# Fitting a helical minibinder to the loops of a cupin domain

How does a small bundle of helices grip a surface made largely of loops? On this cupin type-1 domain-containing protein, greasy side chains sit among histidines, amides, charges and exposed backbone. A binder has to cover the nonpolar parts without leaving buried polar groups short of partners.

Target sequence: MPSVDTYFLLPTPYAPNSQLPVLHYRNVLPSPLTEETVTRFLTANQWEKRGTWGHIPIRHFHPNSHECYGIFRGSSKLLLGAGGGDTAAGLELSVQAGDVIVLPAGTAHSCVESSENYQYIGVYPQGCPRWRNEMGNRPIDLPLLREETEMVEMPEADPVYGTGGPLLALWKKNCKAKL

Starting 64-residue minibinder: LSDKFSKEEVELFRKLLAMLGGFDPNSKDPEIQRAAAEQVQEYFTEEELEKYVEIFLAYKRKHQ

All structures were generated by a model, and the binding effects were predicted by scoring those interfaces, not measured.

In the starting model, the binder's first helix lay against the target's Trp53, Ile56 and Ile58, with its end reaching Arg130, Trp131 and Asn133. The second helix met Asn133 and Met135. The third ran from the target's Asn137 and Arg138, past Pro57 and His55, to Ser114 and Glu116. Every edit was made to the binder, always on the current lead, which at first was the starting design.

## Round 1: L17V, L20N, T45Q

This trio ranked worse than the start. In the first helix, Leu20 had nestled against the target's Ile58, His60 and Met135, while Leu17 grazed Ile58. The loop residue Thr45 only brushed target Arg138. The variant could not be placed reliably, so its contacts were unknown, but a polar asparagine plausibly made a poor cover for that greasy patch.

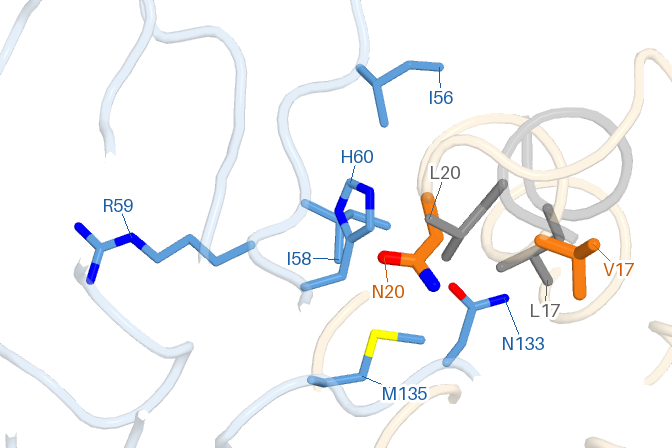
L20N and L17V, with old side chains in gray, new ones in orange, and target residues including Ile58, His60 and Met135 in blue. These views use one predicted model apiece and draw its polar contacts as dashes; some don't hold up in repeat predictions, and the text doesn't count them.

## Round 2: H63F

With H63F alone, predicted affinity fell. His63, near the end of the third helix, had hydrogen-bonded to the backbone of target Ser114 and rested against Glu116. A phenylalanine side chain cannot make that bond, which may have mattered in this background, though the model settled on no binding mode.

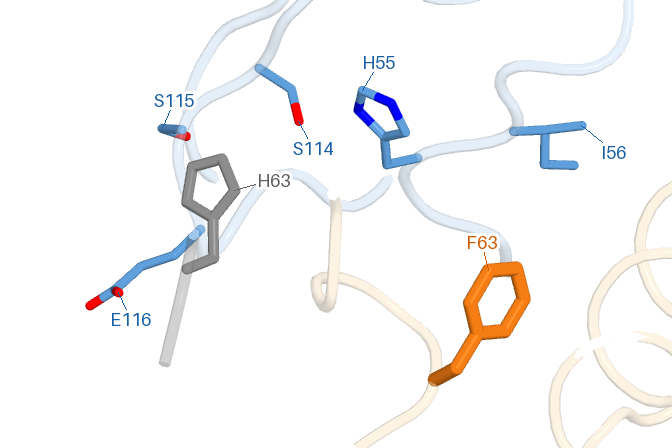
H63F laid onto the earlier design's pose, near target Ser114, Ser115 and Glu116.

## Round 3: M19S, L20I, Q39E, E48T

These edits came out behind in the prediction. Met19 in the first helix had leaned on target Trp53, Glu48 in the third had formed a salt bridge with Arg138, and Gln39 in the second had hardly reached Asn133. The variant shortened one contact, neutralized another and reshaped position 20. Its placement was too uncertain to show which mattered.

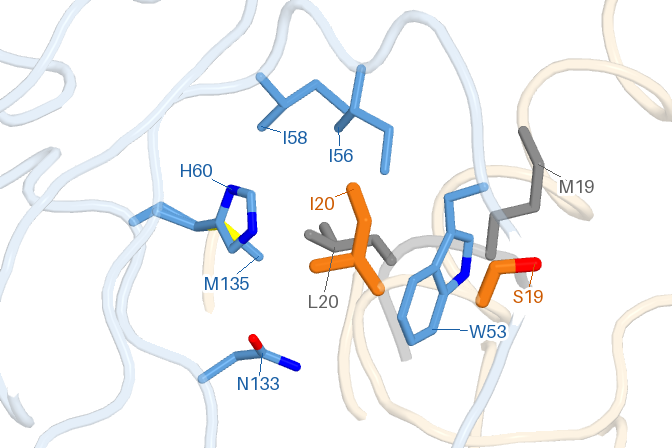
L20I and M19S, with target Trp53, Ile56, Ile58 and His60.

## Round 4: L20F, F23Y, Y43F, Y52F

The all-aromatic set was inferior by the score. Tyr43 in the second helix had hydrogen-bonded to target Asn133, Tyr52 in the third had touched Ile58, and the loop residue Phe23 had lain along Arg130. Both tyrosines lost their hydroxyls while positions 20 and 23 grew. With no dependable model of the complex, no single edit could be blamed.

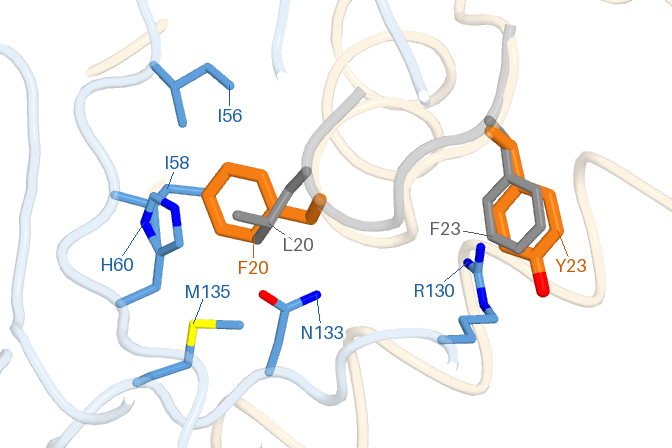
L20F and F23Y superimposed on the earlier design's pose, with target Ile58, His60, Arg130 and Met135.

## Round 5: G21F, Y43V, E48A, I55Y

This combination also ranked worse. Gly21, at the end of the first helix, had made a backbone hydrogen bond to target Arg130, and Ile55 in the third had sat against Pro57. Glycine allows turns that phenylalanine resists, and alanine cannot keep Glu48's salt bridge. Either could have hurt, but the variant's position was unresolved.

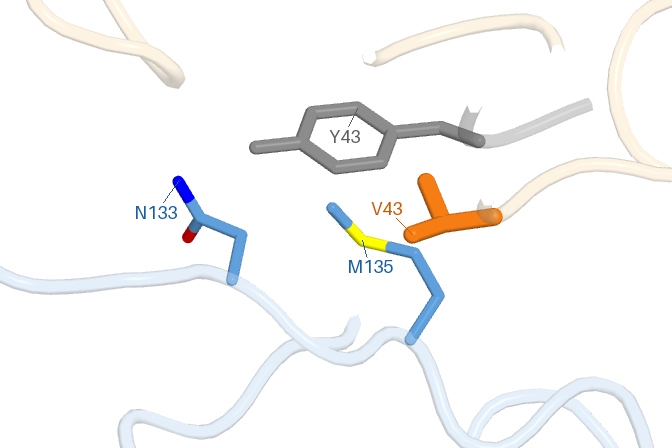
Y43V beside target Asn133 and Met135.

## Round 6: Y43F, Y52V, F56W

Predicted affinity dropped with these edits. The third helix had met target Ile58 with Tyr52 and Pro57 with Phe56. Shrinking one and enlarging the other may have spoiled that fit, while Phe43 could not offer Asn133 a hydroxyl. No trustworthy complex emerged to check either idea.

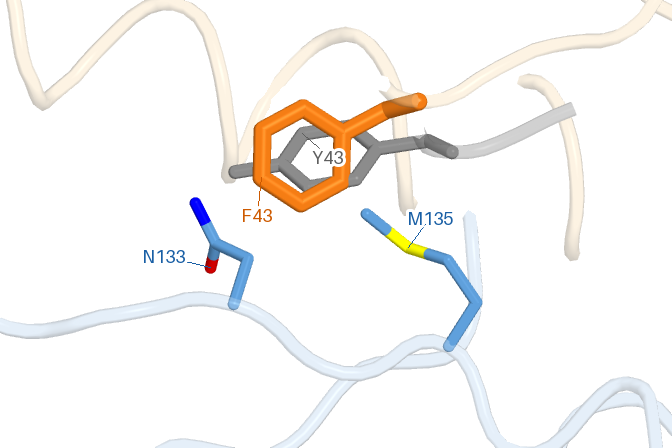
Y43F mapped onto the earlier design's pose, next to target Asn133 and Met135.

## Round 7: Y43D, E48W, I55V, K62R

The starting design stayed ahead of this variant in the prediction. Asp43 put a charge where a ring had touched target Met135, Trp48 removed the acid paired with Arg138, and Val55 offered Pro57 less surface. Lys62, late in the third helix, had only skimmed target Glu113. The new arrangement remained uncertain.

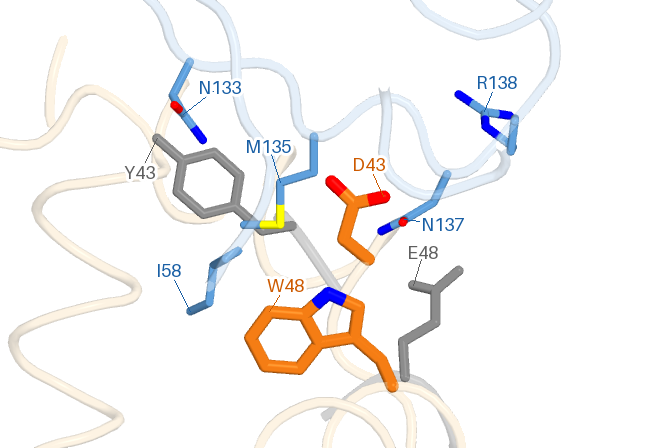
Y43D and E48W, with target Asn133, Met135, Asn137 and Arg138.

## Round 8: M19N, Q39E, Y59H, H63F

Predicted affinity rose sharply, and this variant became the current lead, carrying all its edits forward. Asn19 kept methionine's contact and backbone hydrogen bond with target Trp53 and added a side-chain hydrogen bond to it. In the third helix, His59 preserved tyrosine's contact with target His55 and hydrogen bond to Ser114, and now also nestled against that serine. These compact polar side chains may have suited the exposed polar groups here.

Phe63 stayed against target Glu116 without the old bond to Ser114, and Glu39 had no lasting contact. Elsewhere, binder Leu17 engaged Ile58 and Phe44 reached Met135. The gain belonged to the combination: H63F alone had ranked worse in round 2.

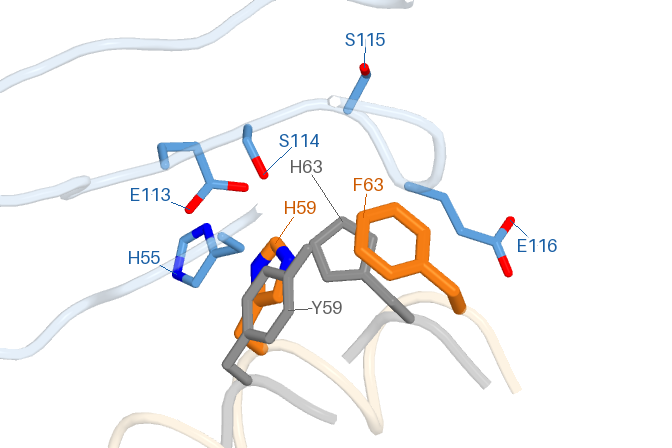
Y59H and H63F, with target His55, Ser114 and Glu116.

## Round 9: N19F, H59S, F63H

These edits ranked far worse than the current lead. Phe19 could not reproduce asparagine's side-chain bond to target Trp53, and Ser59 had much less surface to offer His55. Position 63 returned to its original histidine. These were plausible costs, but the model gave no reliable placement to confirm them.

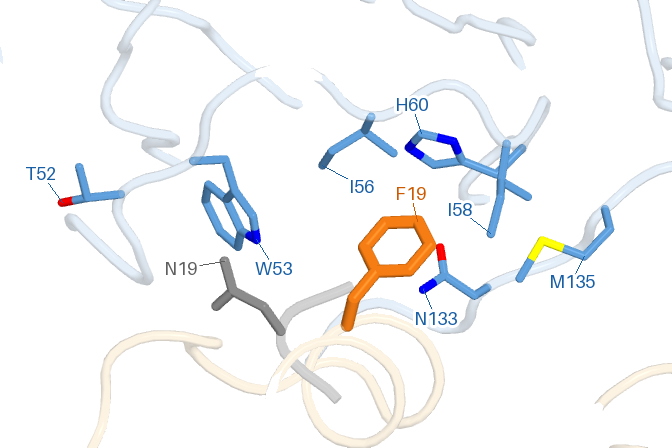
N19F, with target Thr52, Trp53 and Ile56.

## Round 10: L20I, F23D, H59Y

This set came out far behind in the prediction, with no convincing bound arrangement. Leu20 had been touching target Ile58 and His60, and isoleucine, which branches nearer the backbone, may have fitted differently. Asp23 replaced a ring that now merely grazed Arg130, while Tyr59 restored the longer side chain facing His55 and Ser114.

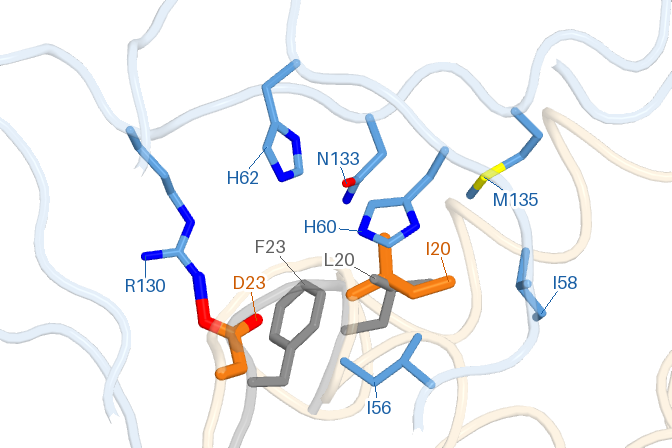
L20I and F23D, with target Ile58, His60 and Arg130.

## Round 11: L20F

L20F by itself was superior by the score and joined the current lead. Leucine had touched target Ile58 and His60. Phenylalanine kept those contacts and spread onto Ile56, Asn133 and Met135, bridging the loops on either side.

The broader nonpolar cover apparently outweighed some losses. Position 20 gave up its backbone hydrogen bonds to target Trp131 and Asn133, binder Phe13 and Leu17 left Ile58, and binder Tyr43 lost a backbone bond to Asn137. Binder Leu16, meanwhile, gained target Pro57. The same edit had been in round 4's lower-ranked set, with different companions and a different background.

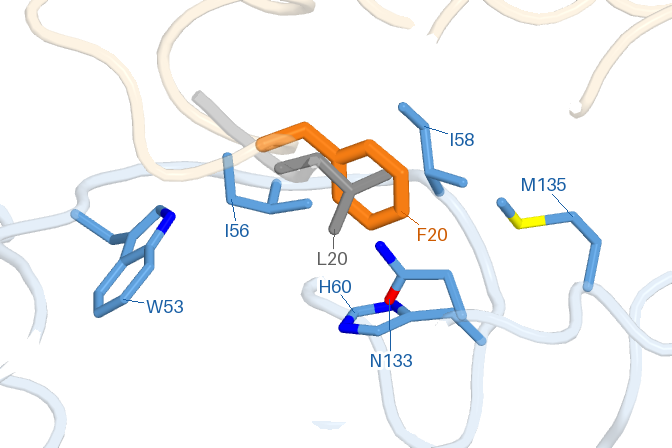
L20F among target Ile56, Ile58, His60, Asn133 and Met135.

## Round 12: L16F, F20Y, F44Y

Predicted affinity fell steeply with this trio. Tyr20 hydrogen-bonded to target Asn133 but lost Ile58 and Met135. In the loop after the second helix, Tyr44 kept Met135 but also lost Ile58. Phe16, in the first helix, held Ile56 and traded Pro57 for Ile58.

New polar links appeared elsewhere, including a salt bridge from binder Glu39 to target Arg130, but binder Asn19 no longer lay against Trp53, nor Tyr52 against Pro57. The added bonds seemingly could not pay for the disturbed packing.

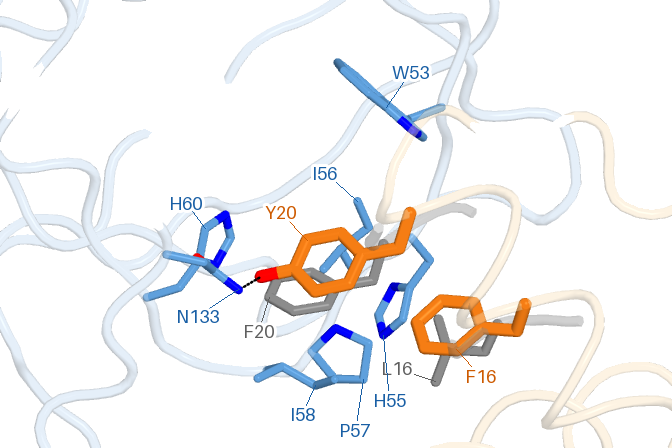
F20Y and L16F, with target Ile56, Pro57, Ile58, His60 and Asn133.

## Round 13: G22W, F44V, Y52I

The variant was far inferior by the score. Binder Tyr52 had been covering target Pro57 and Ile58 and hydrogen-bonding to the backbone of Arg59, a bond isoleucine cannot make. Val44 offered less reach toward Ile58 and Met135, and Trp22 put bulk in a loop where glycine had just brushed target Trp53 and Trp131. The model could not place it with confidence.

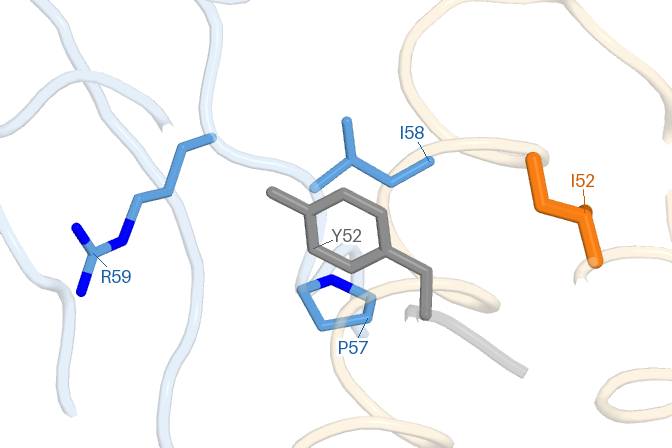
Y52I laid onto the earlier design's pose, with target Pro57, Ile58 and Arg59.

## Round 14: L16R, G22L, F56L, K62V

These edits ranked much worse, leaving the binding mode undefined. Arg16 brought a charge to where leucine had met target Ile56 and Pro57, and Leu56 took a ring away from the same proline. Both looked like poorer matches for a nonpolar ridge, although the changes at the lightly engaged Gly22 and Lys62 could also have contributed.

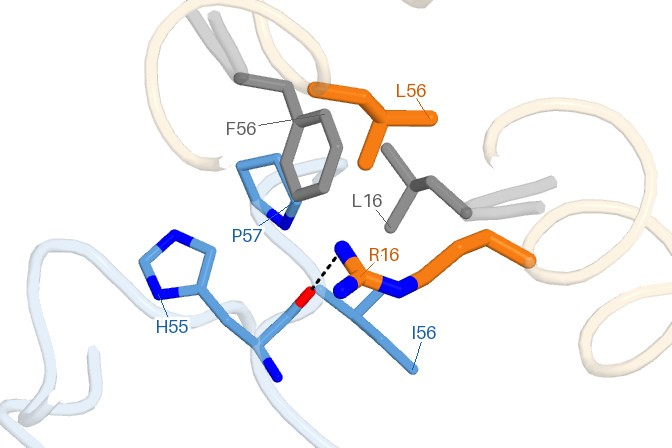
L16R and F56L, with target His55, Ile56 and Pro57.

## Round 15: F44E, E48K, Y52F, F63K

This group finished well behind the current lead in the prediction. Glu44 placed an acid by target Ile58 and Met135. Lys48 replaced the acid bonded to Asn137 with a positive charge near Arg138. Phe52 lacked the hydroxyl for Arg59's backbone, and Lys63 removed the ring beside Glu116. No reliable complex was available to separate these effects.

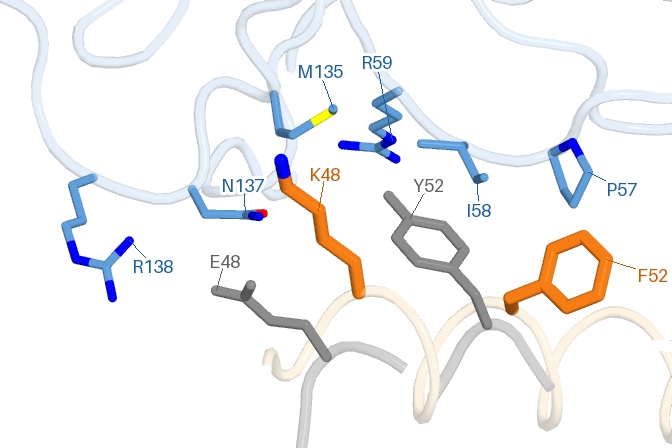
E48K and Y52F superimposed on the earlier design's pose, with target Pro57, Arg59, Asn137 and Arg138.

## Round 16: F23Y, Y43S, F44L

Predicted affinity rose, and all these edits entered the current lead. Ser43 kept tyrosine's contact with target Met135 but stopped resting on Asn133. Leu44 retained Met135 and exchanged Ile58 for Asn137. Like phenylalanine before it, Tyr23 only grazed Arg130.

Elsewhere, binder Phe20 gained a backbone hydrogen bond to target Trp53 and Glu39 formed a salt bridge with Arg130, while Glu48 lost its hydrogen bond to Asn137. Smaller side chains at 43 and 44 may have let the binder settle differently. Smallness alone was no explanation, since valine at either position and aspartate at 43 had appeared in lower-ranked sets.

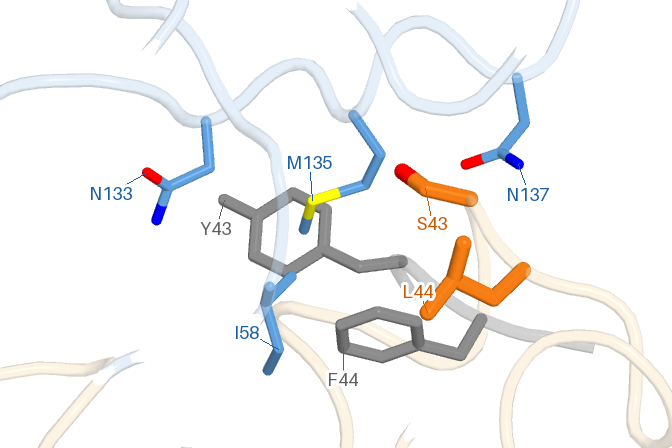
Y43S and F44L, with target Ile58, Asn133, Met135 and Asn137.

## Round 17: F20I, H59Y, F63H

This variant came out far behind in the prediction. Isoleucine probably could not span the target from Ile56 to Met135 as Phe20 had. The other edits undid His59, by now hydrogen-bonded to target His55, and Phe63, which lay against Ser115 and Glu116. The resulting arrangement was too doubtful to interpret.

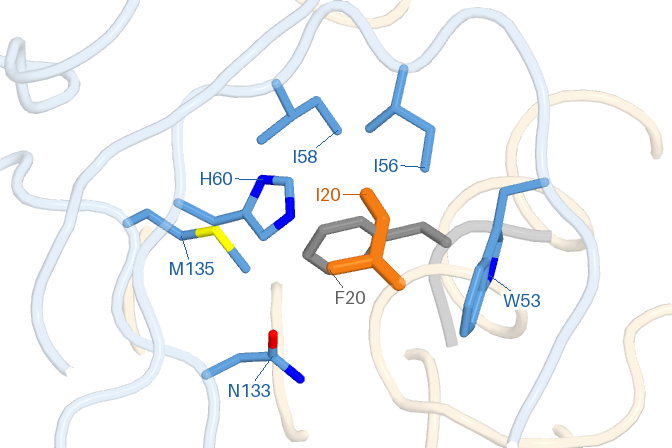
F20I, with target Ile56, Ile58, His60 and Met135.

## The final design

The round 16 design was the best overall. It carried M19N, L20F, F23Y, Q39E, Y43S, F44L, Y59H and H63F, ranked far better than the start, and had a confidently predicted interface.

Final sequence: LSDKFSKEEVELFRKLLANFGGYDPNSKDPEIQRAAAEEVQESLTEEELEKYVEIFLAHKRKFQ

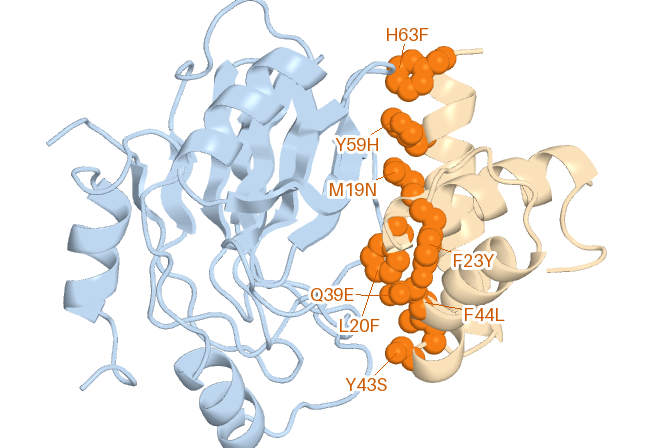
The whole final complex, with the target in pale blue, the binder in pale orange, and side chains that differ from the start as orange spheres.

## What this target wants

The predictions favored a nonpolar center over the target's Ile56, Pro57, Ile58 and Met135. The clearest evidence was for phenylalanine at binder position 20, the only gain isolated to a single edit. Around it, binder Leu16, Ile55 and Phe56 covered Pro57, while Tyr52 combined a ring for packing with a hydroxyl for the backbone of target Arg59.

At the edges, the favored design paired polar groups. Binder Asn19 bonded to the target backbone at Thr52 and Gly54, His59 to His55, and the backbone of Gly21 to Arg130. Binder Glu39, Glu48 and Lys62 formed salt bridges with target Arg130, Arg138 and Glu113, respectively. A small serine at 43 and a leucine at 44 met Met135, and Phe63 was favored only alongside other edits.

The predictions argued against charges at binder positions 16, 43 and 44, isoleucine or polar side chains at 20, bulk at 21 and 22, and the loss of Tyr52's hydroxyl or Glu48's acid. Those warnings all came from combined edits, so they were less certain than the preference for a broad nonpolar ring at position 20.